A minibinder for a bacterial Nudix hydrolase domain-containing protein

Target, a bacterial Nudix hydrolase domain-containing protein or one domain of it: MNNGPISSYPFARRVPEGDTHERHVCEDCGWINYVNPKIVVGAVCTWEGKILLCKRAIEPRYGYWTVPAGFLEEGESTAEGAMRETMEEAGATIEIDALIGIYNIPRISQVHMMYRARMTSPDIYAGVESLDVKLVDWDEIPWDEIAFPSGVWALKHFRETKDLSAFQPFDNPEIDRHRGR

Starting binder, 73 residues: MRRKLSEEEQMYYFEGAEAFLVENADGSLVYIYFYTDEDGLNFVTRDGIPLDPDNPEDLALIRQVLRQHARRR

The site on the target combines a loop running from E59 to Y62, a hydrophobic patch formed by F148, P149 and V152, and a stretch bearing R107 and I108, with R179 also within reach. The binder presents its first helix, the following loop, part of its sheet and the loop residue R46. All structures and binding outcomes here are computational estimates, and none has been measured. Each step mutates the reference, meaning the best design so far, and is compared with it.

Step 1. M11Y + F14I makes predicted affinity fall sharply. In the reference, these residues of the first helix rest on the target, M11 on the F148 patch and F14 on R61. The variant has no reliable docked model. A polar hydroxyl may suit the patch poorly, or isoleucine may fail to replace a flat ring against arginine. Both mutations are dropped.

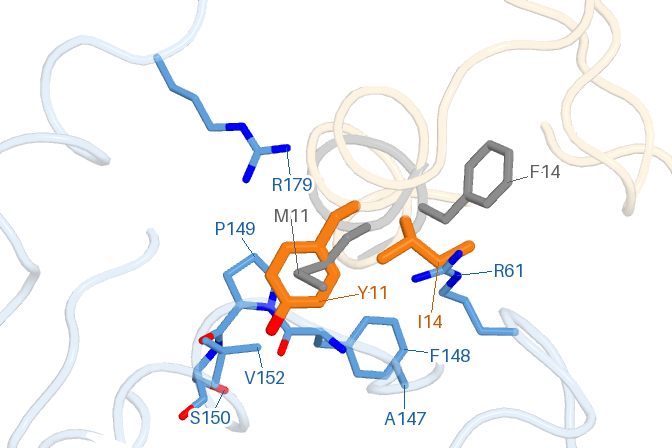
M11Y + F14I overlaid on the reference pose near target R61, F148, P149 and V152, with old side chains gray, new ones orange and target residues blue. In every panel, a dashed line is a polar contact in that particular model; the description keeps to bonds found in a majority of the models.

Step 2. E8Q + E15M + A17Y is strongly disfavored by the calculation. Binder E15, in the loop after the helix, lies against target I108 and F148 and makes a backbone hydrogen bond to R107. E8 only grazes target R179, as A17 does target P60. The new complex cannot be modelled with confidence. Losing acidic groups near arginines could matter, as could crowding the loop with tyrosine.

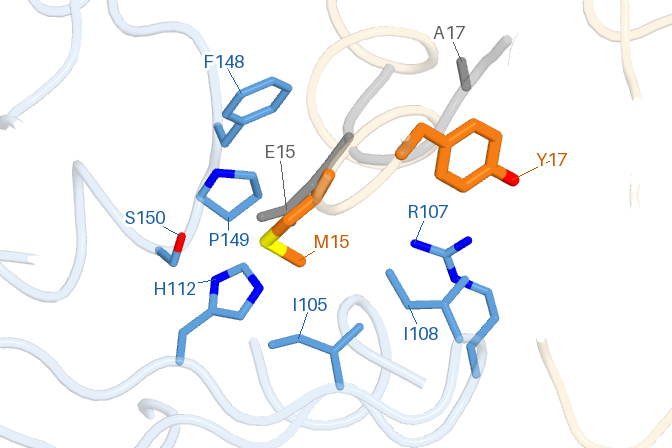
E15M + A17Y near target R107, I108 and F148.

Step 3. With E7K + R73Q, predicted affinity rises. Binder E7, in the first helix, gives up a salt bridge to target R61, and the lysine just brushes target D144. Position 73, at the binder's end, has no lasting contact before or after. The salt bridge is evidently dispensable in the model. Lysine may benefit from the nearby aspartate, but so faint a contact does not explain the gain, which belongs to the pair. This variant becomes the reference.

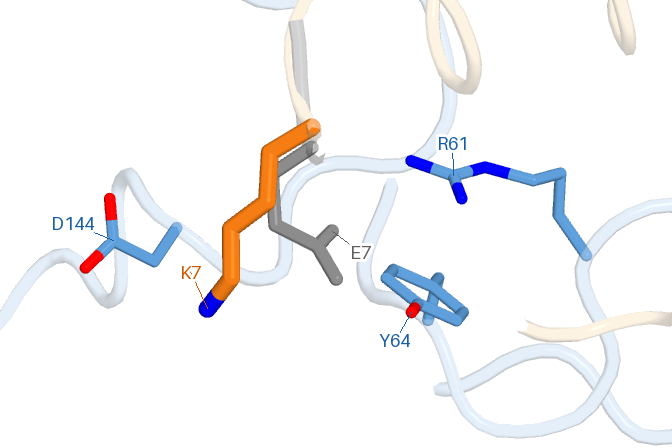
E7K with target R61, Y64 and D144.

Step 4. E9K + E15R + Y31D is far inferior by the score. Binder E9 has no stable contact to lose, but E15 sits by target R107, and Y31, on the second strand, lies against target E59. No trustworthy pose emerges. Charge repulsion is a plausible cause, since the mutations would put arginine near arginine and aspartate near glutamate.

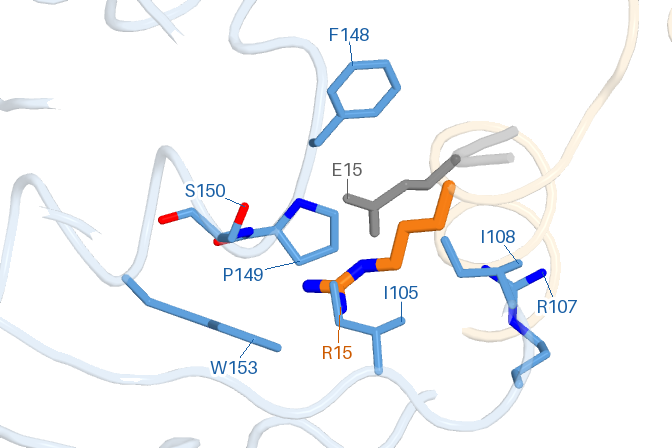
E15R overlaid on the reference pose near target R107, I108 and F148.

Step 5. Predicted affinity decreases steeply with F14S + E15V. These neighboring binder residues normally cover target R61, I108 and F148, and the variant's placement is uncertain. Serine and valine are both shorter than the residues they replace and probably leave those surfaces less covered. Valine's branching might also disturb the loop backbone that bonds to target R107.

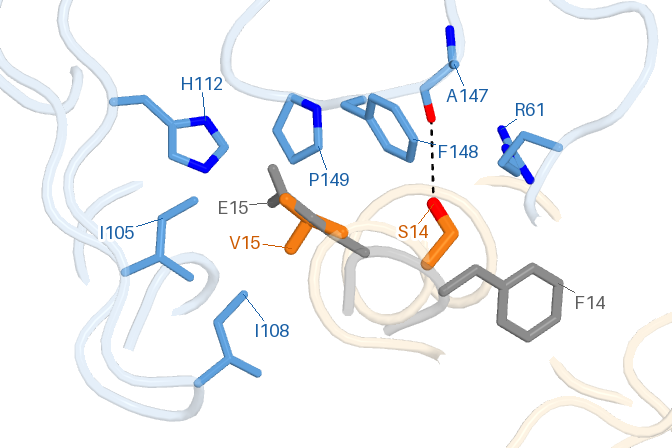
F14S + E15V near target R61, I108 and F148.

Step 6. M11A + Y13S + L41E lowers predicted affinity by a wide margin, and no dependable complex is obtained. Of the original binder residues, only M11 makes substantial contact: Y13 skims target R107, and L41, on the third strand, has no steady partner. Alanine's short reach toward the hydrophobic patch is the natural suspect, although the other mutations could affect the binder's fold.

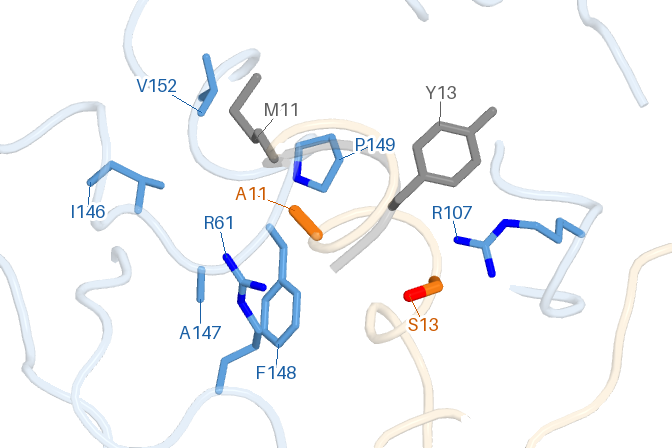
M11A + Y13S near target R107, F148, P149 and V152.

Step 7. Y31W + E38D + L41E is favored by the calculation. Binder W31 lies against target E59 as the tyrosine did, and its larger ring may cover that side chain better. In a binder loop, D38 loses the glutamate's marginal touch on target G180, while position 41 still has no steady contact. Tryptophan is a plausible source of the gain, but it is not tested alone. All three mutations enter the reference. L41E is thus tolerated here, which makes it a less likely cause of the loss in step 6.

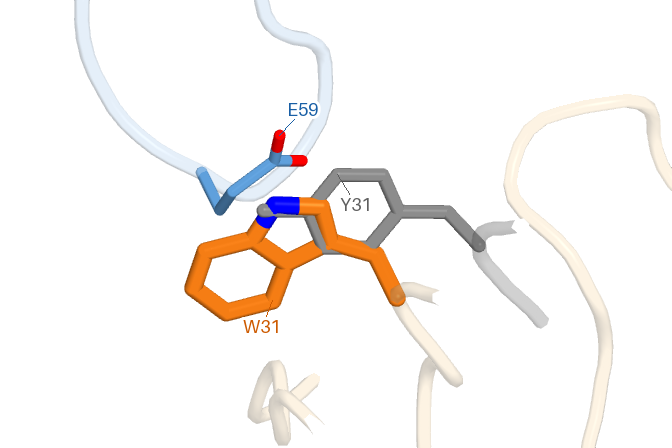
Y31W beside target E59.

Step 8. M11F + T36V leaves predicted affinity about level. Binder F11 keeps the methionine's contacts with target F148, P149 and V152 and adds A147, while binder E15 loses its packing against target I108. Position 36, on the second strand, has no steady contact either way. The patch appears to accept a large nonpolar ring, with the added contact perhaps offset by the lost one. The reference is unchanged.

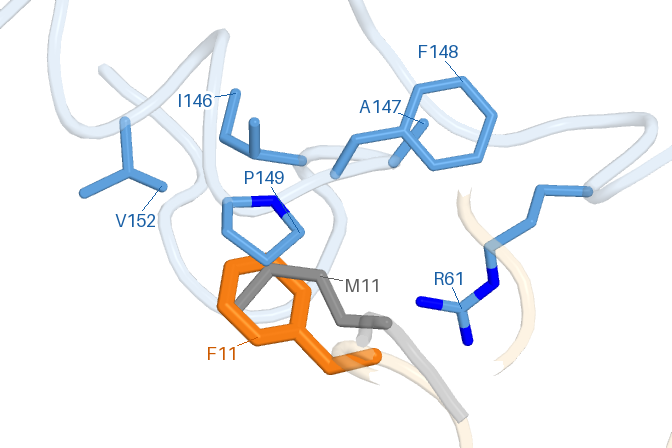
M11F against target A147, F148, P149 and V152.

Step 9. For G16A + A17I + Y33Q, predicted affinity falls a long way. Binder Y33, on the second strand, normally hydrogen bonds to target E59 and the backbone of R61 while its ring rests on P60. G16 and A17 only brush target I108 and P60, respectively. The variant yields no convincing pose. Glutamine can form hydrogen bonds but lacks the rigid ring, and the larger residues at 16 and 17 may strain the binder's loop.

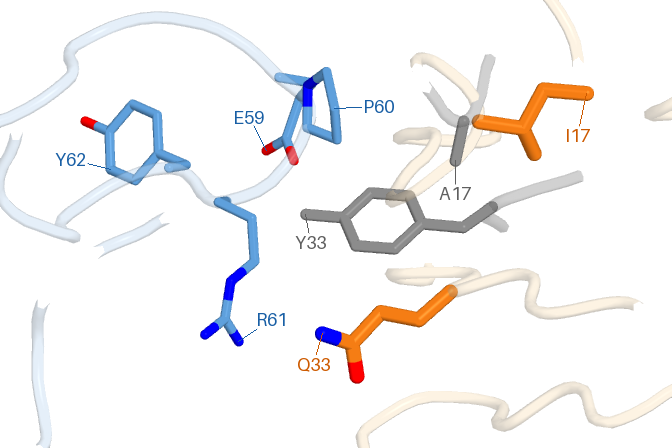
Y33Q + A17I overlaid on the reference pose near target E59, P60 and R61.

Step 10. M11F + Q68E + A70R is roughly tied with the reference by the score. Binder F11 again extends to target A147, and E15 again leaves target I108. This time binder Y13 also settles against target R107. Positions 68 and 70, in the second helix, make no persistent contact before or after. The extra packing brings no clear predicted benefit, and the mutations are not kept.

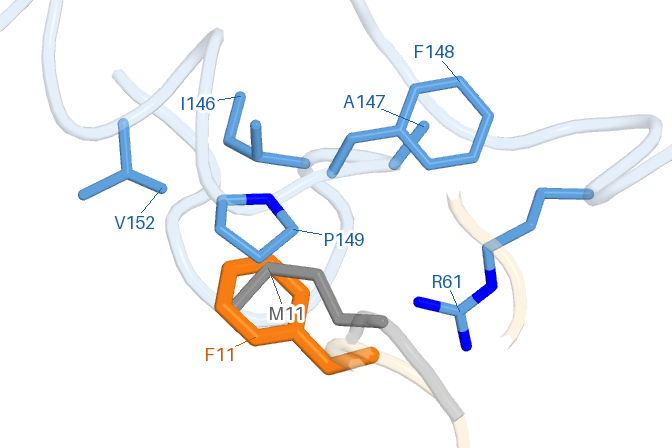
M11F with target A147, F148, P149 and V152.

Step 11. Q10H + Y33E + R71M produces a large decrease in predicted affinity, with no credible docking. In the reference, binder Q10 lightly touches target R61 and Y64, and R71 has no steady contact. That points to Y33E, which removes the ring from target P60 and would place a negative charge by target E59. The reading agrees with step 9, though neither step isolates position 33.

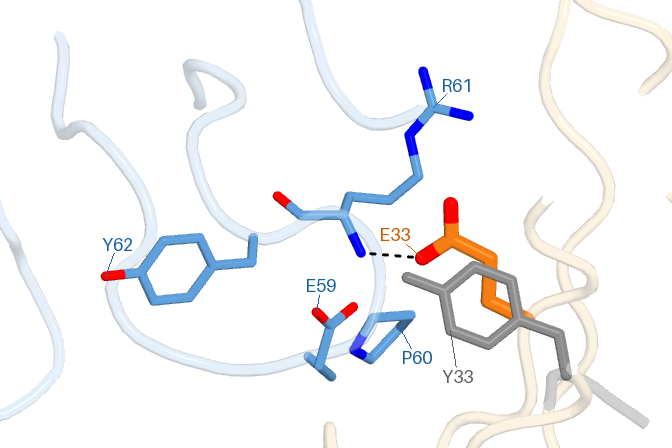
Y33E near target E59, P60, R61 and Y62.

Step 12. M11A + E23R + N42K is markedly inferior by the score. Binder A11 only skims target R61, A147, F148 and P149, and the binder shifts. Its Y13 and T36 gain backbone hydrogen bonds to target R107, and Y13 packs there too, but E15 leaves target I108 and R46 loses its salt bridge to target E59. Strand positions 23 and 42 have no steady contact in either design. Together with step 6, this suggests that bulk at position 11 helps seat the whole interface.

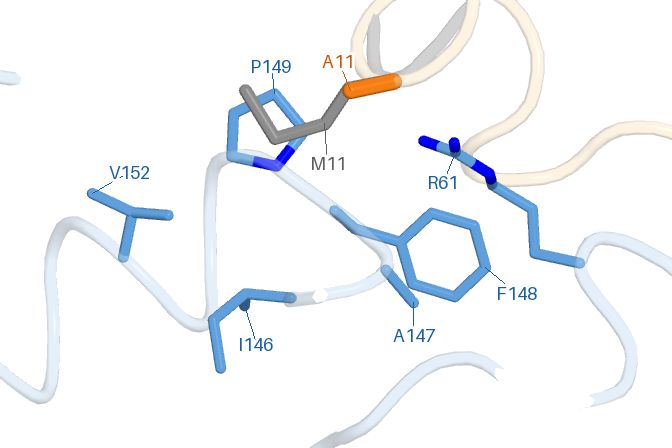
M11A near target R61, A147, F148 and P149.

Step 13. Under Y12F + F14Y + A17G, predicted affinity decreases. Binder F12 retains the backbone hydrogen bond and packing with target R107 and adds G180. Y14 still rests on target R61, and G17 still grazes target P60. Binder Y13 gains packing on target R107, while E15 trades target I108 for I105 and H112. These contacts do not clearly explain the decline, although glycine may loosen the loop. The reference stands.

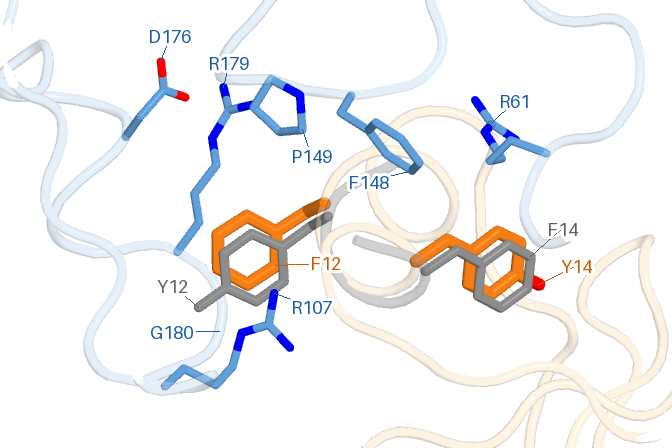
Y12F + F14Y near target R61, R107 and G180.

Step 14. The calculation heavily disfavors M11V + Y12V + A17M. Binder M11 and Y12 normally reach the hydrophobic patch and target R107, respectively, but this variant cannot be placed reliably. Valine is short and a poor helix former, so two in succession may cost both reach and helix stability. Methionine also adds bulk where binder A17 approaches target P60.

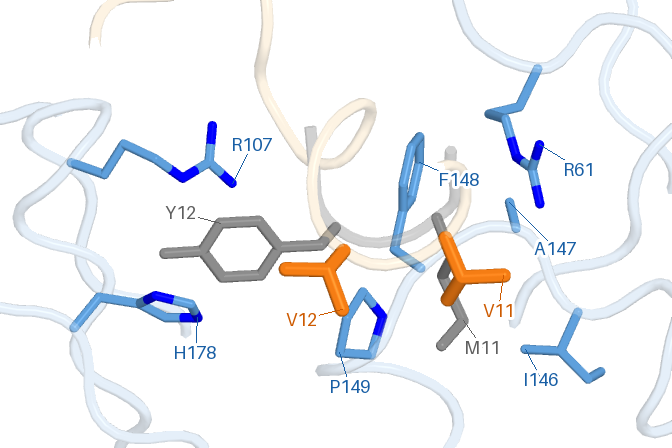
M11V + Y12V near target R107, F148 and P149.

Step 15. Y12L + A17W + W31N sends predicted affinity far below the reference, and the pose is unresolved. The mutations remove the binder rings that lie against target R107 and E59 and put a very large one where alanine just meets target P60. Lost packing, crowding or both could be responsible.

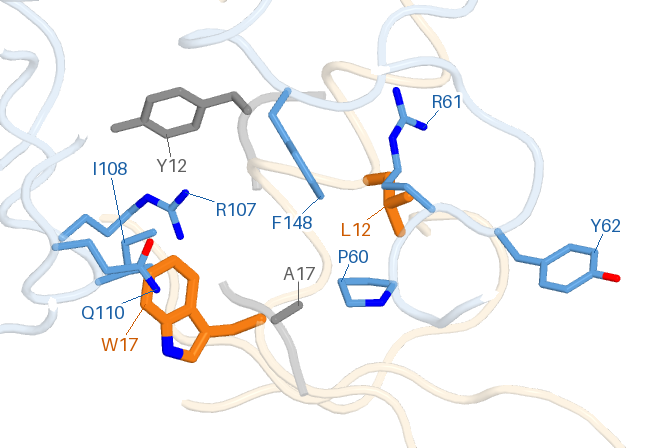
Y12L + A17W overlaid on the reference pose near target P60, R61 and R107.

Step 16. Predicted affinity is essentially unchanged by M11F + R46K. Binder F11 once more adds target A147 as E15 loses target I108. K46 preserves the salt bridge to target E59 and packs against that residue, whereas arginine packed against target Y62. Either positive side chain seems to serve at this loop position. Neither mutation is adopted.

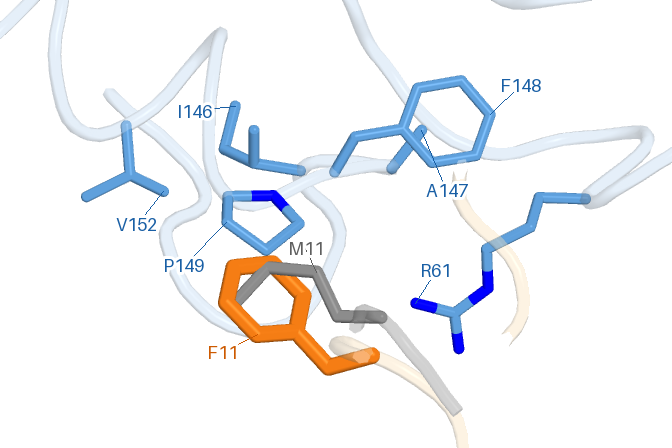
M11F beside target A147, F148, P149 and V152.

Step 17. E8M + Y13E + R46L brings a steep fall in predicted affinity. In the current reference, binder E8 forms a salt bridge with target R179, R46 forms one with target E59, and Y13 grazes target R107. No well-defined complex is predicted for the variant. Methionine and leucine cannot make those charge pairs, a likely reason for the loss, though Y13E may contribute.

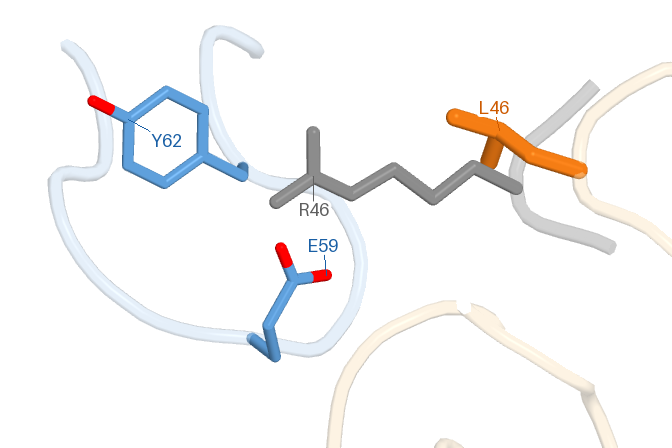
R46L overlaid on the reference pose near target E59 and Y62.

The best design is the reference from step 7, carrying E7K + Y31W + E38D + L41E + R73Q. It is far superior to the starting binder by the score, and its interface is predicted with confidence.

Final binder: MRRKLSKEEQMYYFEGAEAFLVENADGSLVWIYFYTDDDGENFVTRDGIPLDPDNPEDLALIRQVLRQHARRQ

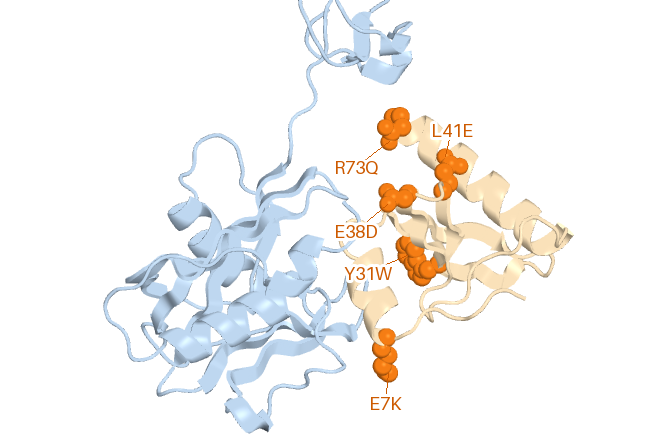
The final complex, with the target pale blue, the binder pale orange and side chains that differ from the start as orange spheres.

Since every step combines mutations, the preferences at individual positions are inferences. The predictions favor a large nonpolar side chain at binder position 11, methionine or phenylalanine, on target F148, P149 and V152. They also favor keeping binder Y12 against target R107, F14 against target R61, and E15 by target R107, I108 and F148. Around target E59, the favored binder has an aromatic ring at 31 (tryptophan in the best design), tyrosine at 33 to supply both packing and hydrogen bonds, and arginine or lysine at 46. Binder E8 pairs with target R179, whereas position 7 does not need an acid to pair with target R61.

The calculations disfavor variants that shrink binder position 11, strip the rings from 12, 14, 31 or 33, replace E15, enlarge A17, or remove the charges at 8 and 46 together. Acidic side chains facing target E59 also appear only in strongly disfavored designs.